# Substitutions in a minibinder against a Ruminococcus protein

The starting design is an 86-residue minibinder that rests one loop and its fourth helix against the putative Se/S carrier protein-like domain-containing protein of Ruminococcus. All structures and binding effects described here are predicted by computation; none is measured at the bench.

Target sequence: MTTTIAMPSLTHAMKGQKVLQAAGYHTQVHKTKQGNAQGCGYSLQVQAGAASVLRLLEQSAVPFLSYTEE

Starting design: SNKYEEIKKGLKDMRDNGIISKDDYKELVEAIEEVEEKGDKKSKKRFARLFKKFTGFYIDEDAMPEILEDLPQALKDMVEDKKNNN

Predicted structure:
Amino acid sequence: MTTTIAMPSLTHAMKGQKVLQAAGYHTQVHKTKQGNAQGCGYSLQVQAGAASVLRLLEQSAVPFLSYTEE
Amino acid sequence: SNKYEEIKKGLKDMRDNGIISKDDYKELVEAIEEVEEKGDKKSKKRFARLFKKFTGFYIDEDAMPEILEDLPQALKDMVEDKKNNN
């Protein structure tokens, strides 16, 4: 199960990655070539279900834009 | 060009604030300079591997060109986080 989380910036993607890796999740930071109006296309890919991942990001005050679960 | 100089400034700041060691800093500077000079897959993979080893952050090397544009600001933010929280 994989959760992909759209992040506001590289900084927030890396902060989220640090938080999730400290909790034992496997993570990667990806960038799409197409930016958006905020100049961002960063995503955090996590090998886990969305519920636990998003709760931890919220608890750690790491903002995110959206997510998809596979 | 100037993004690589800003990255090296950020790496120096990380060293100066104890985030990476002096030896790790030297390796990362050499690796990013190789990316600047060659820009090939091998040099990008080496930088990504060393960056992960020394900082714990994973970078997708397939997105390396785009990530390098934003890395100077991310490194500044990492230093500020260390100063404020550890």

In the binder's loop, Phe57 lies against target Met14 and Lys18, Tyr58 meets target Gln17, and Asp60 hydrogen-bonds to target His30. Along helix 4, Ile67, Asp70 and Ala74 cover target Leu10, with Asp70 also engaging target Lys31 and Tyr42. Farther on, Asp77, Met78 and Asp81 meet target Thr11, Met14 and Lys15, respectively.

Each step modifies the reference, the best design so far, and is compared with it. Residues belong to the binder unless marked as the target's.

## 1. Positions 58, 73 and 74

Serine in place of Tyr58, with threonine in place of both Gln73 and Ala74, is disfavored by the calculation. Tyr58 and Ala74 originally touch target Gln17 and Leu10, respectively. The variant cannot be placed reliably, so its contacts offer no explanation.

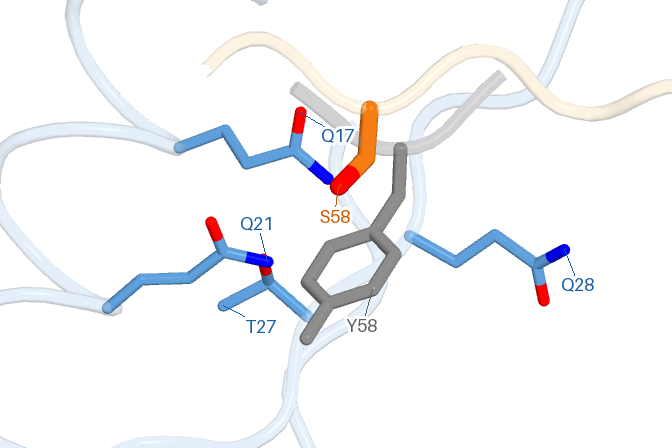
Serine in place of Tyr58 near target Gln17 and Gln28, with the old side chain gray, the new one orange and target residues blue. Each close-up shows one of several predicted models, with close polar atoms joined by dashes; some don't hold up in repeat predictions, and the text doesn't count them.

## 2. Positions 66 and 70

Arginine in place of Glu66 and phenylalanine in place of Asp70 have a strongly negative predicted effect. No dependable binding arrangement emerges. Both original acids lie against target Lys31, so removing Asp70's salt bridge while adding a positive charge nearby is a plausible cause.

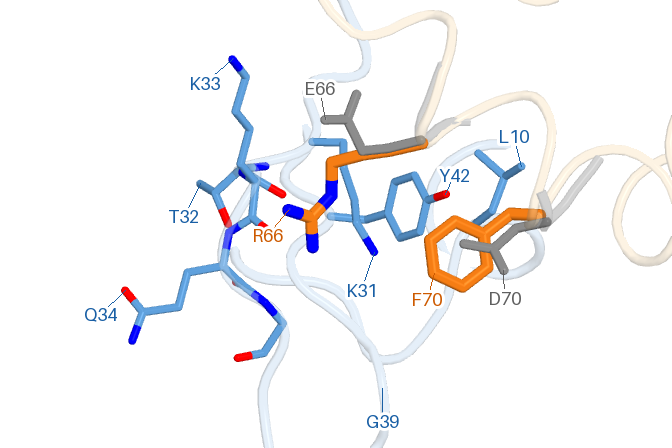
Arg66 and Phe70 in place of Glu66 and Asp70, overlaid on the earlier pose near target Leu10, Lys31 and Tyr42.

## 3. Positions 57, 66 and 67

Leucine in place of each of Phe57, Glu66 and Ile67 is expected to hurt. Between them, the original residues touch target Leu10, Met14, Lys18, Lys31 and Tyr42. The variant's placement is uncertain, and no single substitution can be blamed.

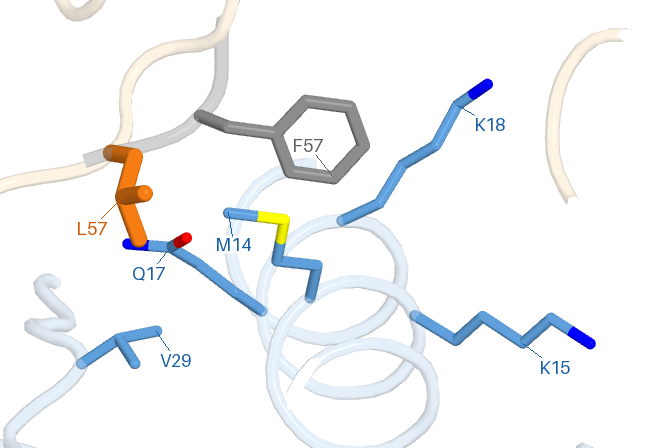
Leucine in place of Phe57 near target Met14 and Lys18.

## 4. Positions 57, 58 and 59

Tyrosine in place of Phe57, aspartate in place of Tyr58 and leucine in place of Ile59 are strongly favored by the calculation. This variant becomes the reference.

Tyr57 keeps an aromatic ring against target Met14 and Lys18. Asp58 retains the backbone hydrogen bond to target Gln17, adds a hydrogen bond to target Gln28 and pairs backbone to backbone with target Val29. Leu59 rests on that valine, whereas Ile59 only grazes target Met14. Elsewhere, Thr55's backbone bonds to target Lys18 and Met78 reaches target Lys15, although Asp70 loses its salt bridge. A closer fit between loop and target strand probably underlies the gain, which belongs to the three substitutions jointly.

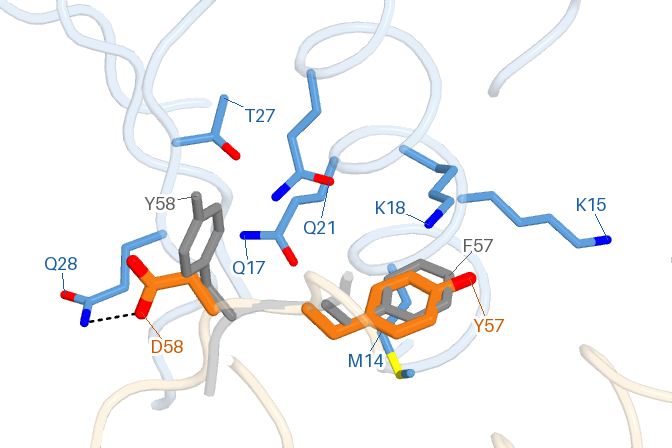
Tyr57 and Asp58 in place of Phe57 and Tyr58 near target Met14, Gln17, Lys18 and Gln28.

## 5. Positions 77 and 78

With asparagine in place of Asp77 and phenylalanine in place of Met78, the predicted effect is strongly negative. Asn77 preserves the hydrogen bond to target Thr11, but Phe78 loses methionine's contacts with target Thr11, Met14 and Lys15. A flexible chain may follow this helical surface better than a rigid ring.

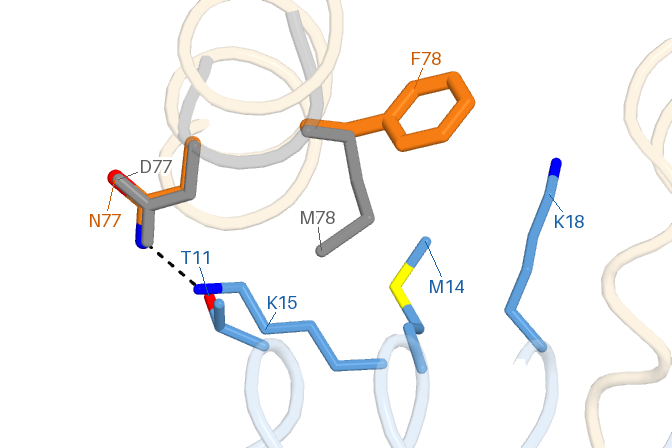
Asn77 and Phe78 in place of Asp77 and Met78 near target Thr11, Met14 and Lys15.

## 6. Positions 29 and 63

Isoleucine in place of the binder's Val29 and glutamine in place of Ala63 are expected to help, and both are carried forward. Position 29, in helix 2, makes no lasting target contact in either form. Gln63 keeps alanine's contact with target Lys31 and adds a hydrogen bond to its backbone, a possible source of the gain. Asp60 also settles against target Gln28, while Thr55 loses its bond to target Lys18.

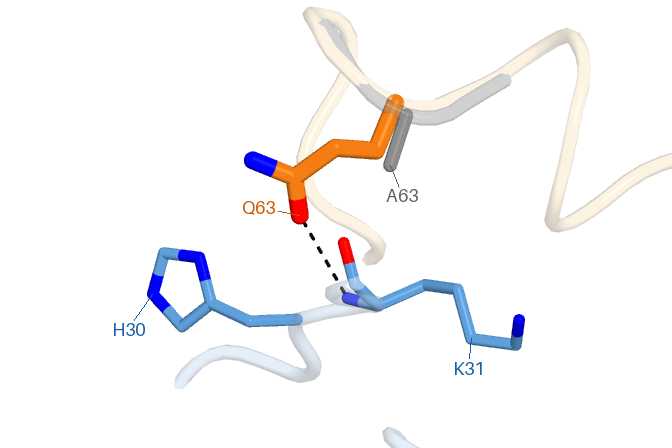
Glutamine in place of Ala63 near target His30 and Lys31.

## 7. Position 60

Glutamine in place of Asp60 is strongly disfavored by the calculation. Aspartate hydrogen-bonds to target His30 and pairs its backbone with target Val29; glutamine bonds only to target Gln28. The bonds from Gly56 to target Gln21 and from Asp58 to target Gln28 also disappear, suggesting that the short acid keeps the whole loop aligned.

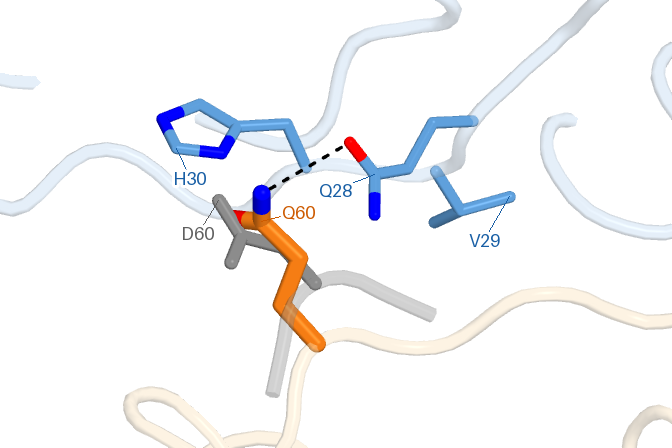
Glutamine in place of Asp60 near target Gln28, Val29 and His30.

## 8. Positions 51, 67 and 71

Tyrosine in place of Phe51, arginine in place of Ile67 and methionine in place of Leu71 are expected to hurt considerably. In the reference, Phe51 touches target Met14, and the other two skim target Leu10. The variant has no reliable placement, but a charge at 67 may sit poorly between target Leu10 and Lys31.

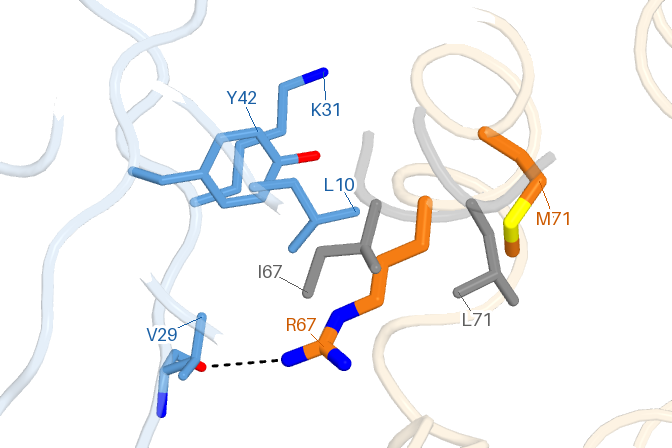
Arg67 and Met71 in place of Ile67 and Leu71 near target Leu10, Lys31 and Tyr42.

## 9. Positions 66 and 70

For aspartate in place of Glu66 and alanine in place of Asp70, the predicted effect is strongly negative. The shorter Asp66 still touches target Lys31 but no longer target Lys33. Ala70 stays against target Leu10 and Tyr42 without the hydrogen bond to the tyrosine. Lost reach and lost polarity may both contribute.

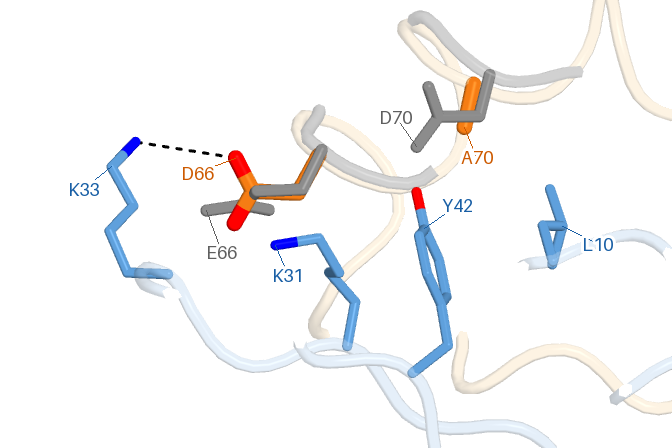
Asp66 and Ala70 in place of Glu66 and Asp70 near target Lys31, Lys33 and Tyr42.

## 10. Position 57

Valine in place of Tyr57 is expected to hurt greatly. Both residues touch target Met14, but with valine the neighboring Asp58 loses its hydrogen bond to target Gln28. The aromatic ring may support the loop in a way that a small, beta-branched side chain cannot.

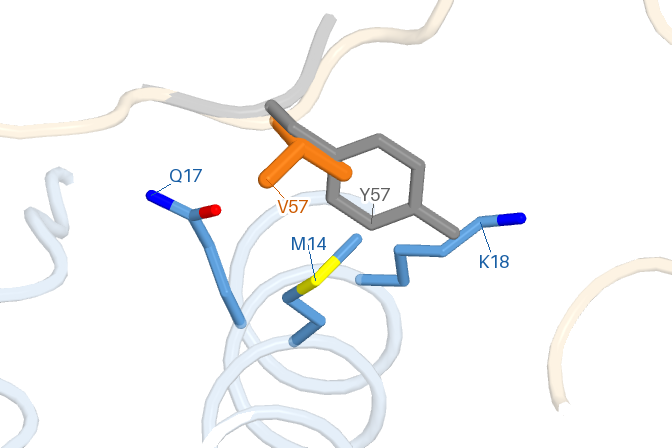
Valine in place of Tyr57 near target Met14, Gln17 and Lys18.

## 11. Position 35

Alanine in place of Val35 has a positive predicted effect and joins the reference. Neither residue makes sustained contact with the target from this site in helix 2. Nevertheless, Ile67 closes on target Leu10 and Asp70 regains its salt bridge with target Lys31, while Met78 leaves target Met14. The benefit is presumably indirect, perhaps through a shift in the binder's helices.

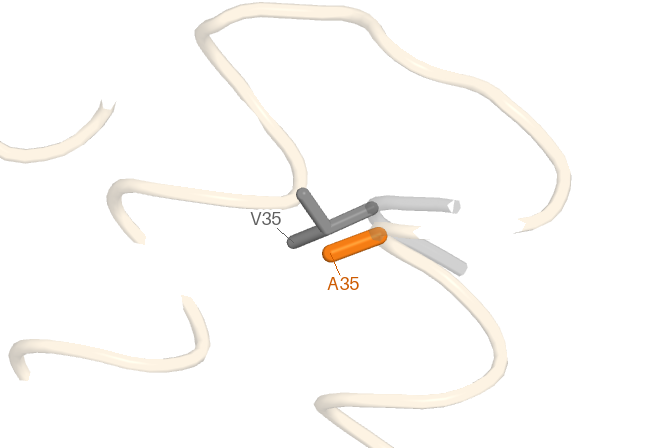
Alanine in place of Val35, with no target residue near enough to show.

## 12. Positions 63 and 74

Glutamate in place of Gln63 and leucine in place of Ala74 are heavily disfavored by the calculation. Glu63 hydrogen-bonds to target His30 and the target Lys31 backbone but loses glutamine's packing against both. Leu74 extends beyond target Leu10 to target Thr11 and Met14. Meanwhile, Phe51 leaves target Met14, and the loop's bonds to target Gln21 and Gln28 break. Extra bulk at 74 may tilt the binder.

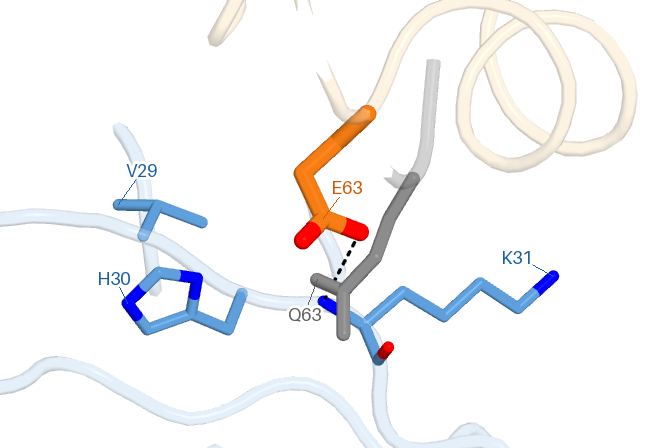
Glutamate in place of Gln63 near target His30 and Lys31.

## 13. Positions 57 and 71

Isoleucine in place of Tyr57 and tyrosine in place of Leu71 have a large negative predicted effect. Ile57 adds contact with target Lys18, and Tyr71 presses on target Leu10 and Met14, which leucine only brushes. Despite further gains elsewhere, Phe51 parts from target Met14 and Asp60 from target Gln28. These mixed changes do not clearly explain the result.

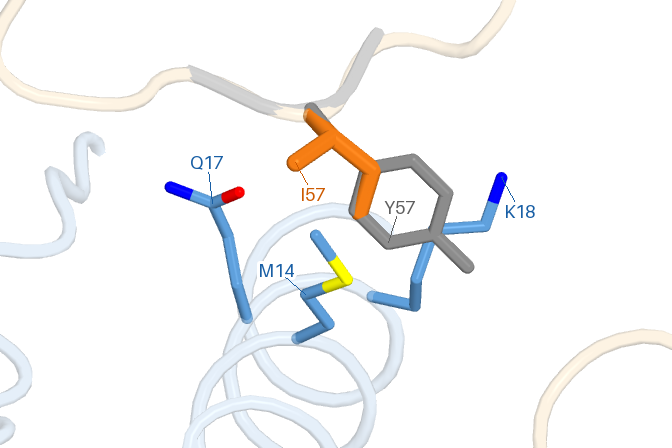
Isoleucine in place of Tyr57 near target Met14 and Lys18.

## 14. Positions 60, 63 and 77

Lysine in place of Asp60, leucine in place of Gln63 and asparagine in place of Asp77 are expected to hurt substantially. Lys60 keeps the backbone pairing but loses the hydrogen bond to target His30. Leu63 gives up glutamine's contacts, and Asp70's salt bridge goes. Asn77 still bonds to target Thr11, so the loop substitutions seem the likelier cause.

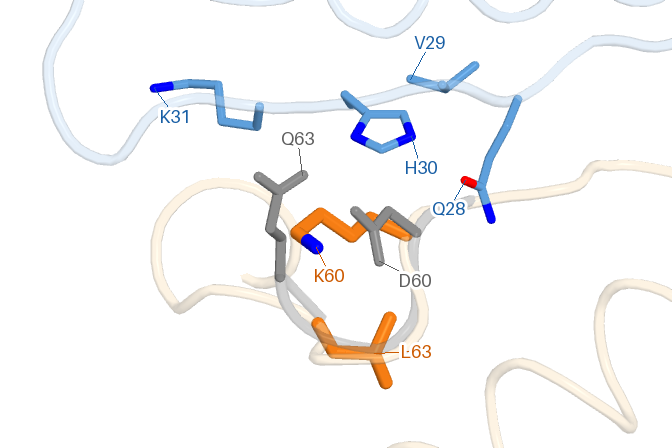
Lys60 and Leu63 in place of Asp60 and Gln63 near target Val29, His30 and Lys31.

## 15. Positions 67 and 70

With valine in place of Ile67 and serine in place of Asp70, the design is strongly disfavored by the calculation. Val67 scarcely reaches target Leu10. Ser70 keeps the hydrogen bond to target Tyr42 but cannot form a salt bridge with target Lys31, whose backbone bond to Gln63 also disappears. Both size and charge may matter here.

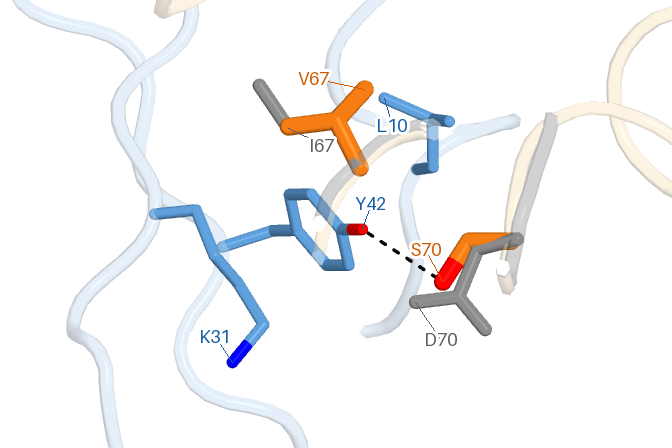
Val67 and Ser70 in place of Ile67 and Asp70 near target Leu10, Lys31 and Tyr42.

## 16. Positions 58, 67 and 71

Glutamate in place of Asp58, valine in place of Ile67 and tyrosine in place of Leu71 give a strongly negative predicted effect. They could disturb both Asp58's bonds to the target strand and the packing around target Leu10, but the modelled arrangement is too uncertain to tell.

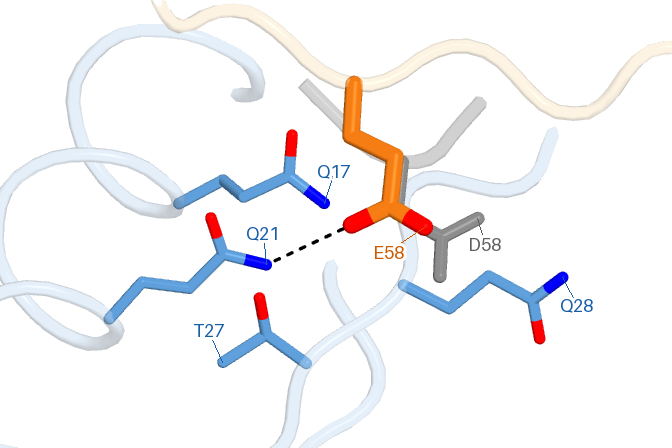
Glutamate in place of Asp58 near target Gln17 and Gln28.

## 17. Positions 63 and 71

Tyrosine in place of Gln63 and methionine in place of Leu71 are expected to hurt. Tyr63 touches target Lys31 without glutamine's hydrogen bond, and Met71, like leucine, stays at the interface's edge. Asp60's contact with target Gln28 and Asp70's salt bridge are also lost. The missing polar interactions may account for the decline.

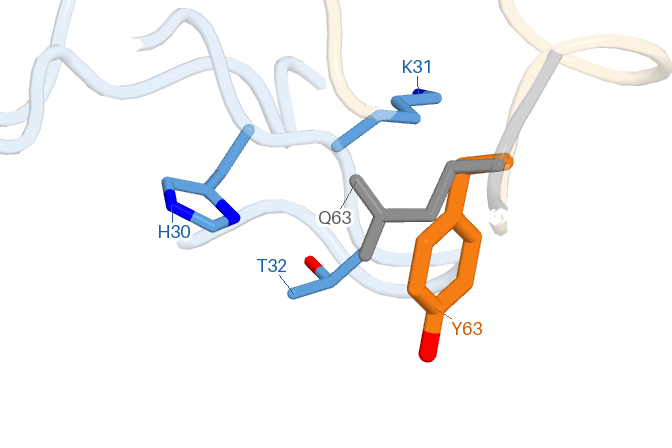
Tyrosine in place of Gln63 near target His30 and Lys31.

## 18. Positions 58 and 74

Glutamate in place of Asp58 and leucine in place of Ala74 are strongly disfavored by the calculation. One carbon longer, Glu58 trades the bonds to target Gln28 and Val29 for one to target Gln21. Leu74 again spreads onto target Thr11 and Met14, while Phe51 leaves target Met14 and Leu59 leaves target Val29. Either substitution could be displacing the loop.

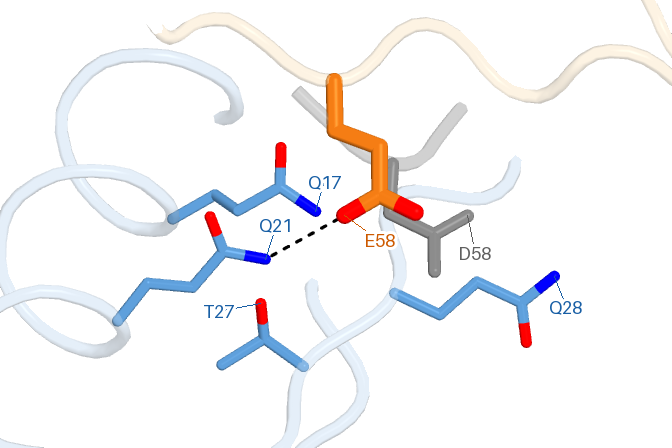
Glutamate in place of Asp58 near target Gln17, Gln21 and Gln28.

## The final design and the target's preferences

The best design is the reference from step 11, strongly favored by the calculation over the start. It carries Ile29, Ala35, Tyr57, Asp58, Leu59 and Gln63.

Final design: SNKYEEIKKGLKDMRDNGIISKDDYKELIEAIEEAEEKGDKKSKKRFARLFKKFTGYDLDEDQMPEILEDLPQALKDMVEDKKNNN

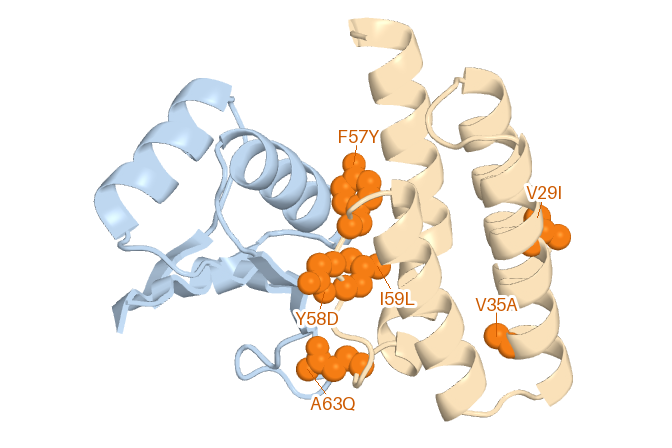
The final complex, with the target pale blue, the binder pale orange and side chains that differ from the start as orange spheres.

The predictions favor a loop that pairs its backbone with target Val29. This loop has an aromatic residue at 57 against target Met14, short acids at 58 and 60 for target Gln28 and His30, leucine between them, and glutamine at 63 for the backbone of target Lys31.

In helix 4, they favor acids at 66 and 70 beside target Lys31, with Asp70 also bonding to target Tyr42. Isoleucine at 67 and a small residue at 74 appear to suit target Leu10, and flexible methionine is retained at 78. Asp77 and Asp81 supply polar partners for target Thr11 and Lys15.

Designs are disfavored when they carry beta-branched residues at 57, longer side chains at 58 or 60, uncharged residues at 70, or added bulk at 71, 74 or 78. Only positions 35, 57 and 60 are tested alone, so the other preferences are inferred from combined substitutions. Overall, the predictions favor preserving the loop's hydrogen bonds and the acids beside target Lys31 over adding hydrophobic contact.